# Reading a Nanobody Interface on a Microvirus Nonstructural Protein

A methionine on a helix is the most distinctive feature of this site. It sits between an arginine, its neighbor in sequence, and two small alanines. A second stretch of the target contributes a leucine and a run of glutamates. A binder here meets a greasy patch beside strong negative charge.

The target is a nonstructural protein from Microvirus, and the sequence shown may be only one domain of it. The binder is a nanobody, a single-domain antibody with three variable loops (CDR1 to CDR3). Structures and outcomes alike were computed, not measured, so whether any of these designs really binds is unknown.

Target sequence: MIFDVYSIRDVKSGYSLPITEMNDAVAMRNFANAVNKEGSIYNTHAKDFSLYRIGNFDSENGILEDDIPQLVCEAYSLLEEKE

Starting nanobody: QVQLQESGGGLVQAGGSLRLSCAASGSISSLKFLGWYRQAPGKEREFVAGISKKGAIVYADSVKGRFTISRDNAKNTVYLQMNSLKPEDTAVYYCAVLDKGNFFDALEDPSLLDYWGQGTQVTVSS

This is the structural model for those sequences.
């Protein structure tokens, strides 16, 4: 099975430790949960954070393949209105 | 009440391009998400691409890298630029909008979309 590899970029500190998700939609949903958690740095400083796809992982063969970081979305684009 | 009008479908050879448009009218200021969905004969309606009110863009894996969604707010129109078309892209393409709820859920369950257009046929010949 092929997983995509993601990292959250902070304009001030660089890229987070990488994580794997099935695809962009799942990665974005999980990122949106973090972005909409009140008090989290992703919520309070949403303009500083972006989700990038940086490669893929073949879980059958154990092969990690890198890619030039591709912007998936900005954290602020996932902010929900409170009403 | 929202009305959606798709246009831009047609017949194209494999490897070709088409640009679909979805013009929205009515009570559109509160809409959270506009998505393109498609339905091939004998298959279920499936997500293609979408754009949220705040500009988040999602693509289905099968079209990523080939299709581009964009928005013209002055015209209340969302576009789907479809490049490198394949025969398996043949389908009726629908635009649909979400007024309430979580748009990530609507990617997996088209029944959650609140309004639908009438569809435009895209046929890709080999």

Residues are numbered sequentially along each chain, not by an antibody scheme. In the starting model, the binder's Phe104 packed against the target's Met28, Arg29, Ala32 and Leu78, Val58 against Ala25 and Met28, and Lys54 against Ser77 and Leu79. Each mutant below was built from the best design so far, which at first was the starting nanobody.

## 1. p.Ile57Ala with p.Phe104Trp

This mutant joined a CDR2 change, p.Ile57Ala, to a CDR3 change, p.Phe104Trp. It came out far behind in the prediction, and the starting design was kept. Ile57 had only grazed the target's Met28, while Phe104 covered Met28, Arg29, Ala32 and Leu78. The mutant's model settled on no reliable placement, so its new contacts cannot be read, nor can the two changes be told apart.

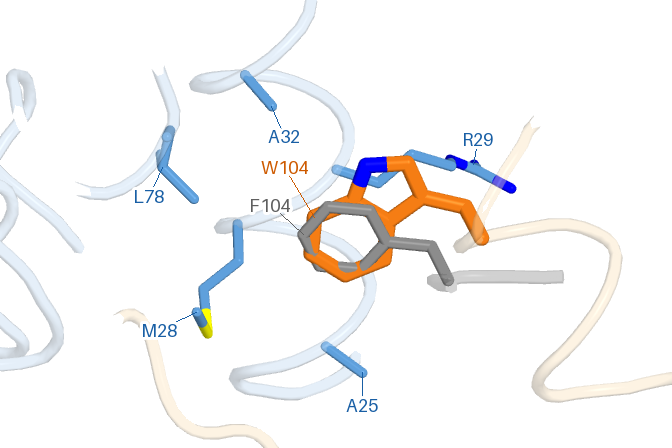
The binder's p.Phe104Trp change, old side chain gray and new one orange, with target residues Ala25, Met28, Arg29, Ala32 and Leu78 in blue. Each close-up shows one of several predicted models, with close polar atoms joined by dashes; the text counts only contacts that most of the models share.

## 2. p.Ala56Thr with p.Phe104Trp

Here p.Ala56Thr in CDR2 accompanied p.Phe104Trp in CDR3. The pair was predicted to weaken binding by a wide margin, leaving the best design so far unchanged. Ala56 had rested on the target's Ser77. Threonine is bulkier and more polar, which may have suited that spot less well, but with tryptophan present too, and no trustworthy pose, the cause stayed open.

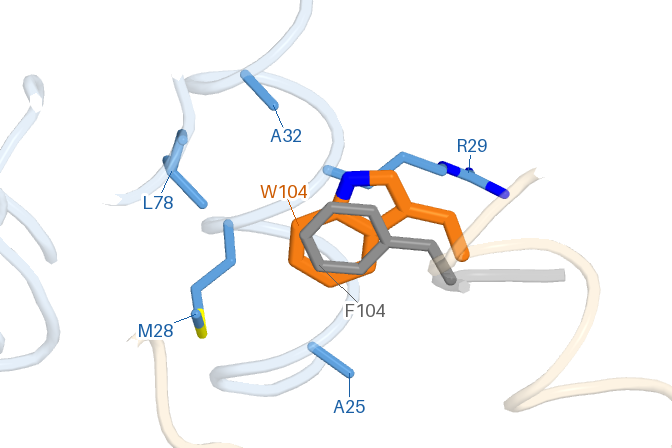
p.Phe104Trp laid onto the earlier design's pose, near the target's Met28, Arg29, Ala32 and Leu78.

## 3. p.Ala56Thr with p.Phe104Leu

The next mutant paired p.Ala56Thr with p.Phe104Leu. Far behind in the prediction, it was not carried forward. Leucine is greasy like phenylalanine but has no aromatic ring, so it may have covered Met28 and its neighbors on the target less fully. That is an inference: the model gave no dependable pose, and the threonine could share the blame.

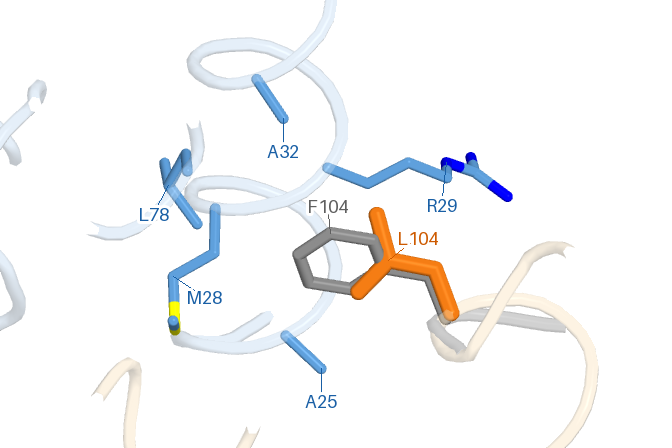
p.Phe104Leu laid onto the earlier design's pose, near the target's Met28, Arg29, Ala32 and Leu78.

## 4. p.Ile57Ala

A single change, p.Ile57Ala, was made in CDR2. It came out plainly behind, and the best design so far stood. Both the old isoleucine and the new alanine touched the target's Met28 only lightly, while neighboring Ala56 gained packing on the target's Leu78. The smaller side chain offers less greasy surface, a possible reason for the loss, though the listed contacts do not account for it.

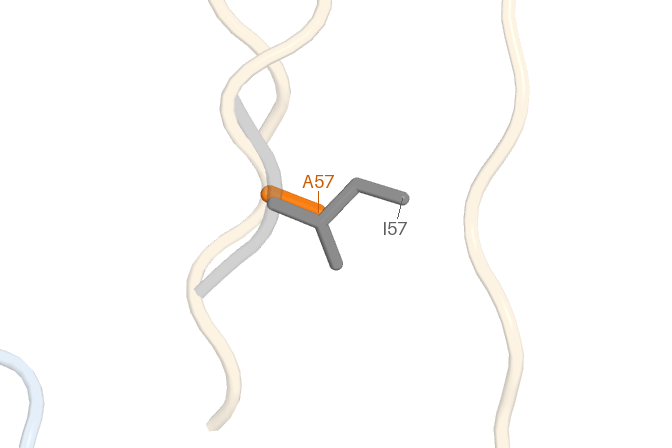
p.Ile57Ala in the binder's CDR2, with no target residue close enough to be drawn.

## 5. p.Gly55Val with p.Val58Tyr

Two CDR2 positions changed together, p.Gly55Val and p.Val58Tyr. Binding was predicted to weaken greatly, so neither change was kept. Gly55 had lightly met the target's Ser77, and Val58 had packed on Ala25 and Met28. Both replacements are larger, and crowding is a plausible explanation. With no convincing pose for the mutant, the share of each change is unknown.

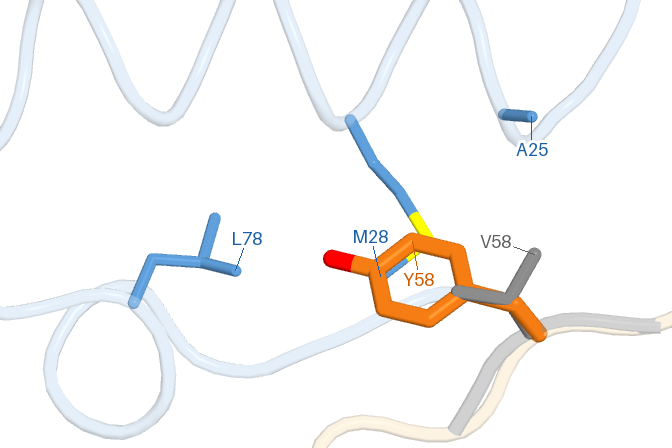
p.Val58Tyr laid onto the earlier design's pose, near the target's Ala25, Met28 and Leu78.

## 6. p.Phe104Met

Only one residue differed in this mutant, through p.Phe104Met in CDR3. The prediction placed it far behind the best design so far, which remained in place. Methionine is nonpolar, as phenylalanine is, but lacks the ring that had packed on the target's Met28, Arg29, Ala32 and Leu78. Losing that aromatic surface may explain the drop, although no reliable pose was available to show it.

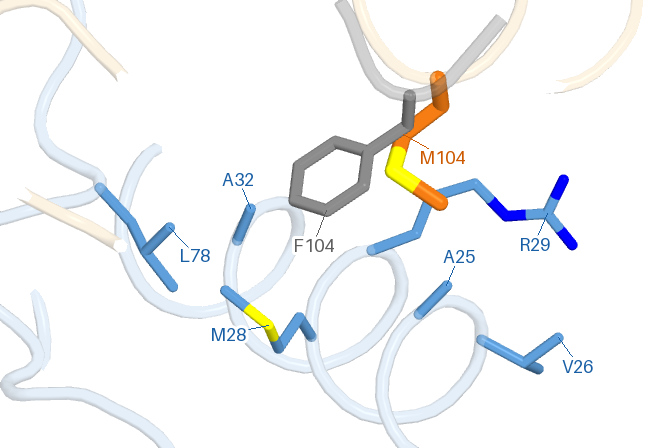
p.Phe104Met laid onto the earlier design's pose, near the target's Ala25, Met28, Arg29, Ala32 and Leu78.

## 7. p.Ser52Ala with p.Leu107Asn

This mutant combined p.Ser52Ala in CDR2 with p.Leu107Asn in CDR3. It fell far behind in the prediction and was set aside. Ser52 had made slight contact with the target's Ser77, and Leu107 with Ala25. Asparagine is polar where leucine was greasy, which may suit Ala25 poorly. Still, the two changes came together and the binder's placement was uncertain.

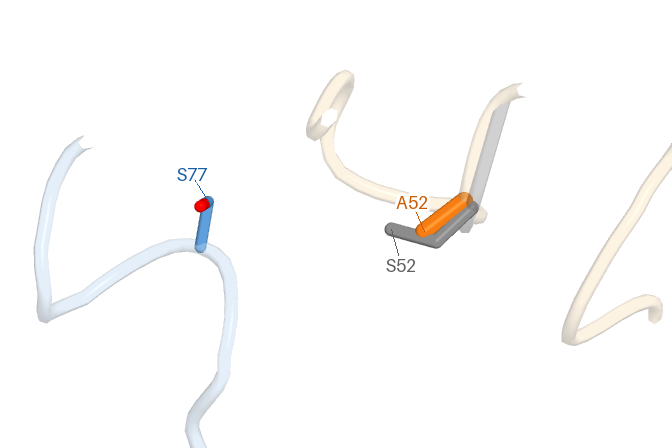
p.Ser52Ala laid onto the earlier design's pose, near the target's Ser77.

## 8. p.Lys54Arg with p.Ile57Thr

In CDR2, p.Lys54Arg was joined by p.Ile57Thr. The mutant was predicted to weaken binding strongly, and the best design so far did not change. Lys54 had packed on the target's Ser77 and Leu79, while Ile57 had brushed Met28. Arginine keeps the positive charge, so charge loss at position 54 cannot be the reason. Threonine is more polar than isoleucine, a possible handicap, but the pair leaves this unresolved.

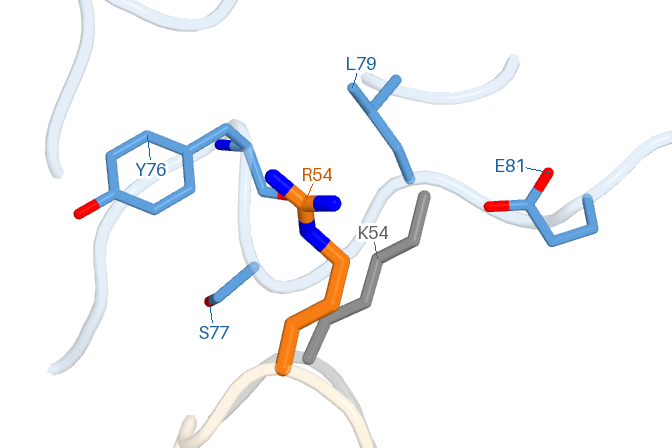
p.Lys54Arg laid onto the earlier design's pose, near the target's Tyr76, Ser77, Leu79 and Glu81.

## 9. p.Phe104Gly with p.Glu108Asp

Both changes lay in CDR3: p.Phe104Gly and p.Glu108Asp. Once again the prediction put the mutant far behind, and it was dropped. Glycine has no side chain to replace the ring that had packed on the target's Met28, Arg29, Ala32 and Leu78, the likelier source of trouble. Glu108 had only skimmed the target's Arg29, and aspartate keeps its negative charge. Without a separate test, this remains an inference.

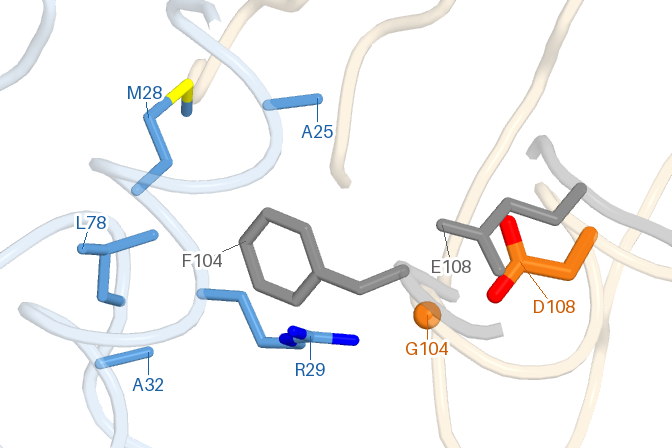
p.Phe104Gly and p.Glu108Asp laid onto the earlier design's pose, near the target's Met28, Arg29, Ala32 and Leu78.

## 10. p.Ala56Tyr with p.Phe104Trp

p.Ala56Tyr in CDR2 was combined with p.Phe104Trp in CDR3. Far weaker binding was predicted, so the best design so far held its place. Tyrosine is much larger than the alanine that had sat on the target's Ser77, and it may have been too bulky there. As the tryptophan arrived at the same time and the pose was unreliable, neither change can be held responsible.

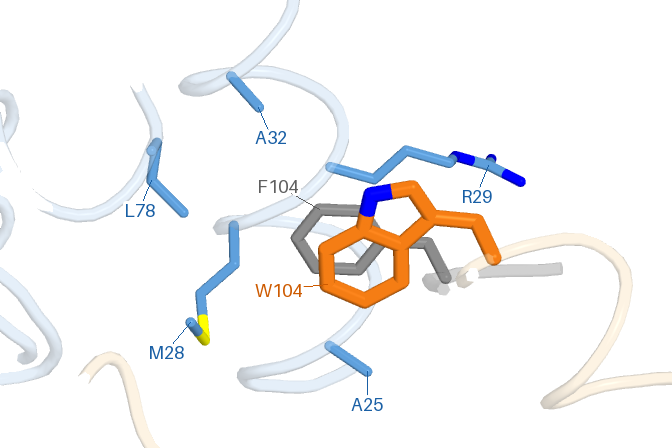
p.Phe104Trp laid onto the earlier design's pose, near the target's Met28, Arg29, Ala32 and Leu78.

## 11. p.Ser52Arg with p.Lys54Phe

Two CDR2 changes, p.Ser52Arg and p.Lys54Phe, moved a positive charge from one position to the other. The result came out far behind in the prediction and was not adopted. Ser52 had barely met the target's Ser77, and Lys54 had packed on Ser77 and Leu79. A large arginine in place of a small serine may have crowded the site, but no firm pose emerged to separate the two effects.

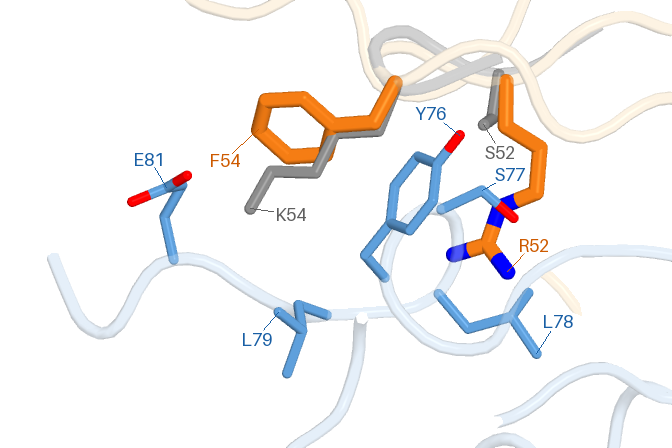
p.Lys54Phe and p.Ser52Arg laid onto the earlier design's pose, near the target's Ser77, Leu78, Leu79 and Glu81.

## 12. p.Val58Trp

The sole change was p.Val58Trp in CDR2. Its predicted binding was far weaker, and valine stayed in the best design so far. Val58 had packed neatly on the target's Ala25 and Met28. Tryptophan is also nonpolar but far larger, so excess size is the simplest inference, although the model offered no confident view of where the side chain would go.

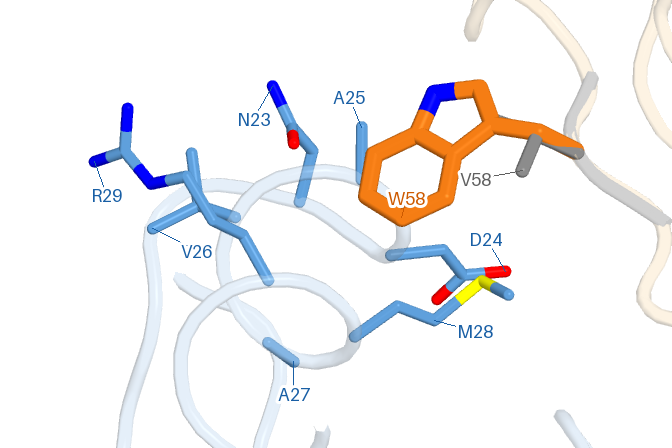
p.Val58Trp laid onto the earlier design's pose, near the target's Asn23, Ala25, Met28 and Arg29.

## 13. p.Ser52Ala

p.Ser52Ala was made alone in CDR2. It came out plainly ahead in the prediction and became the best design so far. Both serine and alanine touched the target's Ser77 only lightly, and Ala56 gained packing on the target's Leu78. Alanine is less polar, which may help beside such a patch. The added contact is not a sufficient explanation, because p.Ile57Ala had gained it too and still lost ground.

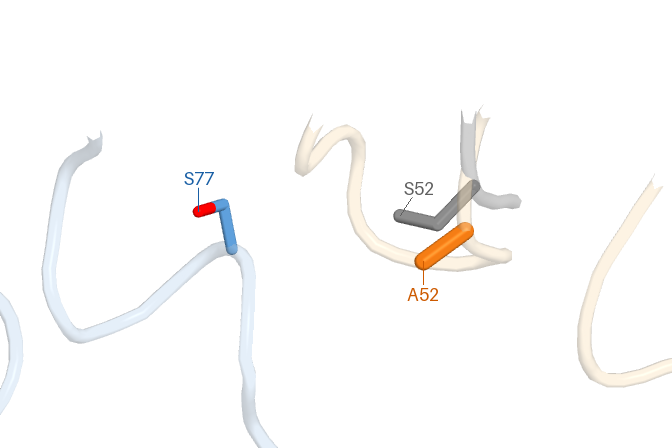
p.Ser52Ala in the binder's CDR2, with the target's Ser77.

## 14. p.Lys53Thr with p.Phe104Glu

Built on the Ala52 design, this mutant carried p.Lys53Thr in CDR2 and p.Phe104Glu in CDR3. It was predicted to bind far more weakly, and the Ala52 design was retained. Lys53 had formed a salt bridge with the target's Glu81, which uncharged threonine cannot do. Glutamate, meanwhile, put a charge where a ring had met Met28, Ala32 and Leu78. Either could plausibly hurt; their shares are unknown.

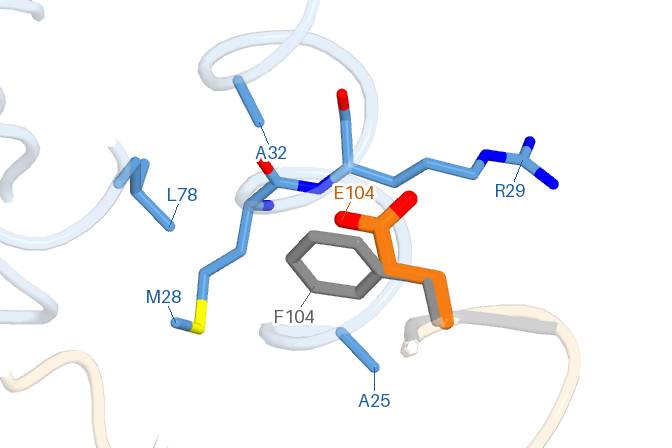
p.Phe104Glu laid onto the earlier design's pose, near the target's Met28, Arg29, Ala32 and Leu78.

## 15. p.Phe104Trp

This time p.Phe104Trp stood alone, on the Ala52 design. The prediction put it far behind, and Phe104 was kept. Yet the model was readable, and tryptophan packed on the same target residues as phenylalanine had: Met28, Arg29, Ala32 and Leu78. The contacts therefore do not explain the result.

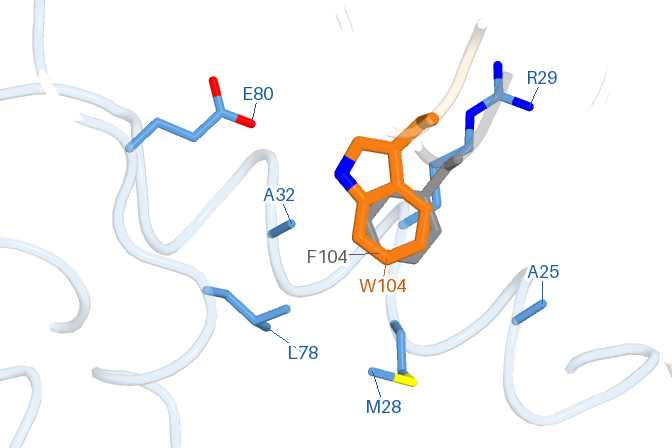
p.Phe104Trp in CDR3, with the target's Met28, Arg29, Ala32, Leu78 and Glu80.

## 16. p.Leu34Thr with p.Ile57Lys

p.Leu34Thr in CDR1 was paired with p.Ile57Lys in CDR2. Together they were predicted to strengthen binding plainly, and both entered the best design so far. Residue 34 had no steady target contact before or after. Lys57 still touched Met28 lightly and now also reached the target's Val72, perhaps thanks to its longer side chain. Phe104 lost its packing on Leu78, so the gain was not simply a matter of more contact, and neither change can claim it.

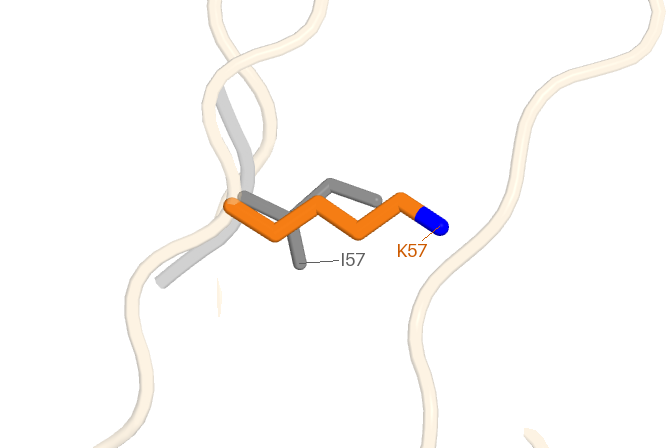
p.Ile57Lys in the binder's CDR2, with no target residue close enough to be drawn.

## 17. p.Lys57Gly with p.Phe104Ile

Starting from the design with Ala52, Thr34 and Lys57, this mutant introduced p.Lys57Gly and p.Phe104Ile. It came out far behind in the prediction, so Lys57 and Phe104 stayed. Glycine removed the side chain that had grazed the target's Met28 and Val72, and isoleucine replaced an aromatic ring that had packed on Met28, Arg29 and Ala32. Both losses may matter, but the uncertain pose could not apportion them.

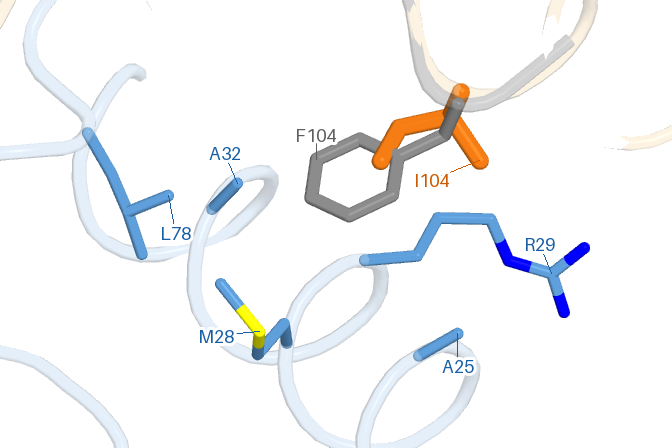
p.Phe104Ile laid onto the earlier design's pose, near the target's Met28, Arg29, Ala32 and Leu78.

## 18. p.Asn102Asp with p.Phe104Trp

Two CDR3 changes, p.Asn102Asp and p.Phe104Trp, were made on the same design. The mutant came out plainly ahead in the prediction and became the best design so far. Residue 102 had no steady target contact before or after. Trp104 packed on Met28, Arg29 and Ala32, as Phe104 had, and also on Leu78, perhaps because it is larger. The same tryptophan had failed alone on the Ala52 design, so its value seems to depend on its surroundings; whether Asp102 or the earlier changes made the difference is untested.

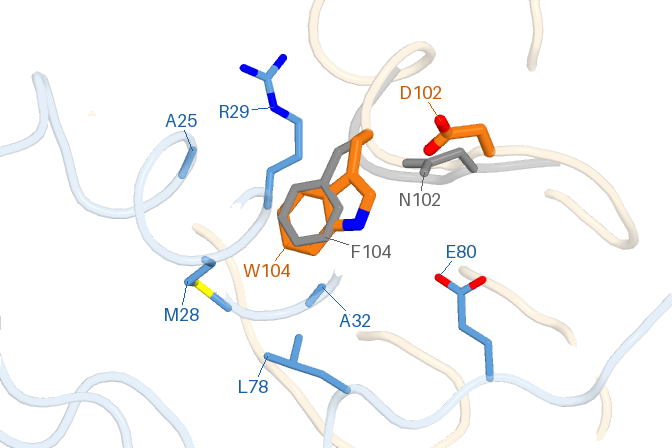
p.Phe104Trp and p.Asn102Asp in CDR3, with the target's Met28, Arg29, Ala32, Leu78 and Glu80.

## The final design and what this target wants

The overall best was this last mutant, carrying Thr34, Ala52, Lys57, Asp102 and Trp104. It was predicted to bind far more strongly than the starting nanobody.

Final nanobody: QVQLQESGGGLVQAGGSLRLSCAASGSISSLKFTGWYRQAPGKEREFVAGIAKKGAKVYADSVKGRFTISRDNAKNTVYLQMNSLKPEDTAVYYCAVLDKGDFWDALEDPSLLDYWGQGTQVTVSS

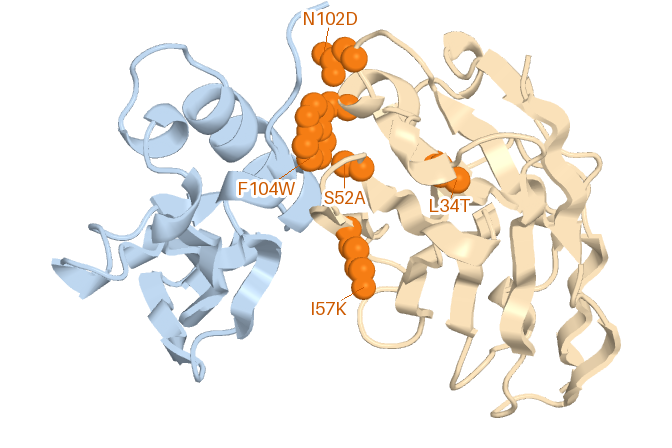
The whole final complex, with the target pale blue, the binder pale orange, and the side chains that differ from the start shown as orange spheres.

The predictions favor a binder with a greasy center and a positive rim. At the center, position 104 needs a large aromatic side chain against the target's Met28, Arg29, Ala32 and Leu78. Phenylalanine served well, and tryptophan did better only in the final combination. Methionine failed alone; leucine, isoleucine, glycine and glutamate failed in company. Position 58 favors compact valine against Ala25 and Met28: tryptophan failed alone, and tyrosine failed beside another change.

Small residues suit the CDR2 stretch facing Ser77. Alanine at 52 helped alone, and Ala56 shared a backbone-to-backbone hydrogen bond with Ser77 in the final model. Larger residues at 56 are best avoided, though they were tried only alongside changes at 104. At position 57, alanine was a step down from isoleucine, while lysine came out ahead together with Thr34.

Around the rim, the final model paired binder lysines with target acids: Lys32 with Glu80 and Glu83, Lys53 with Glu81, and Lys64 with Asp24, although Lys64 also lay near the target's like-charged Arg53. Lys54 packed on Ser77 and Leu79, and its replacements failed only in pairs. Keeping these lysines is a sensible default, but Lys32 and Lys64 were never varied, so their importance is inferred from the model alone.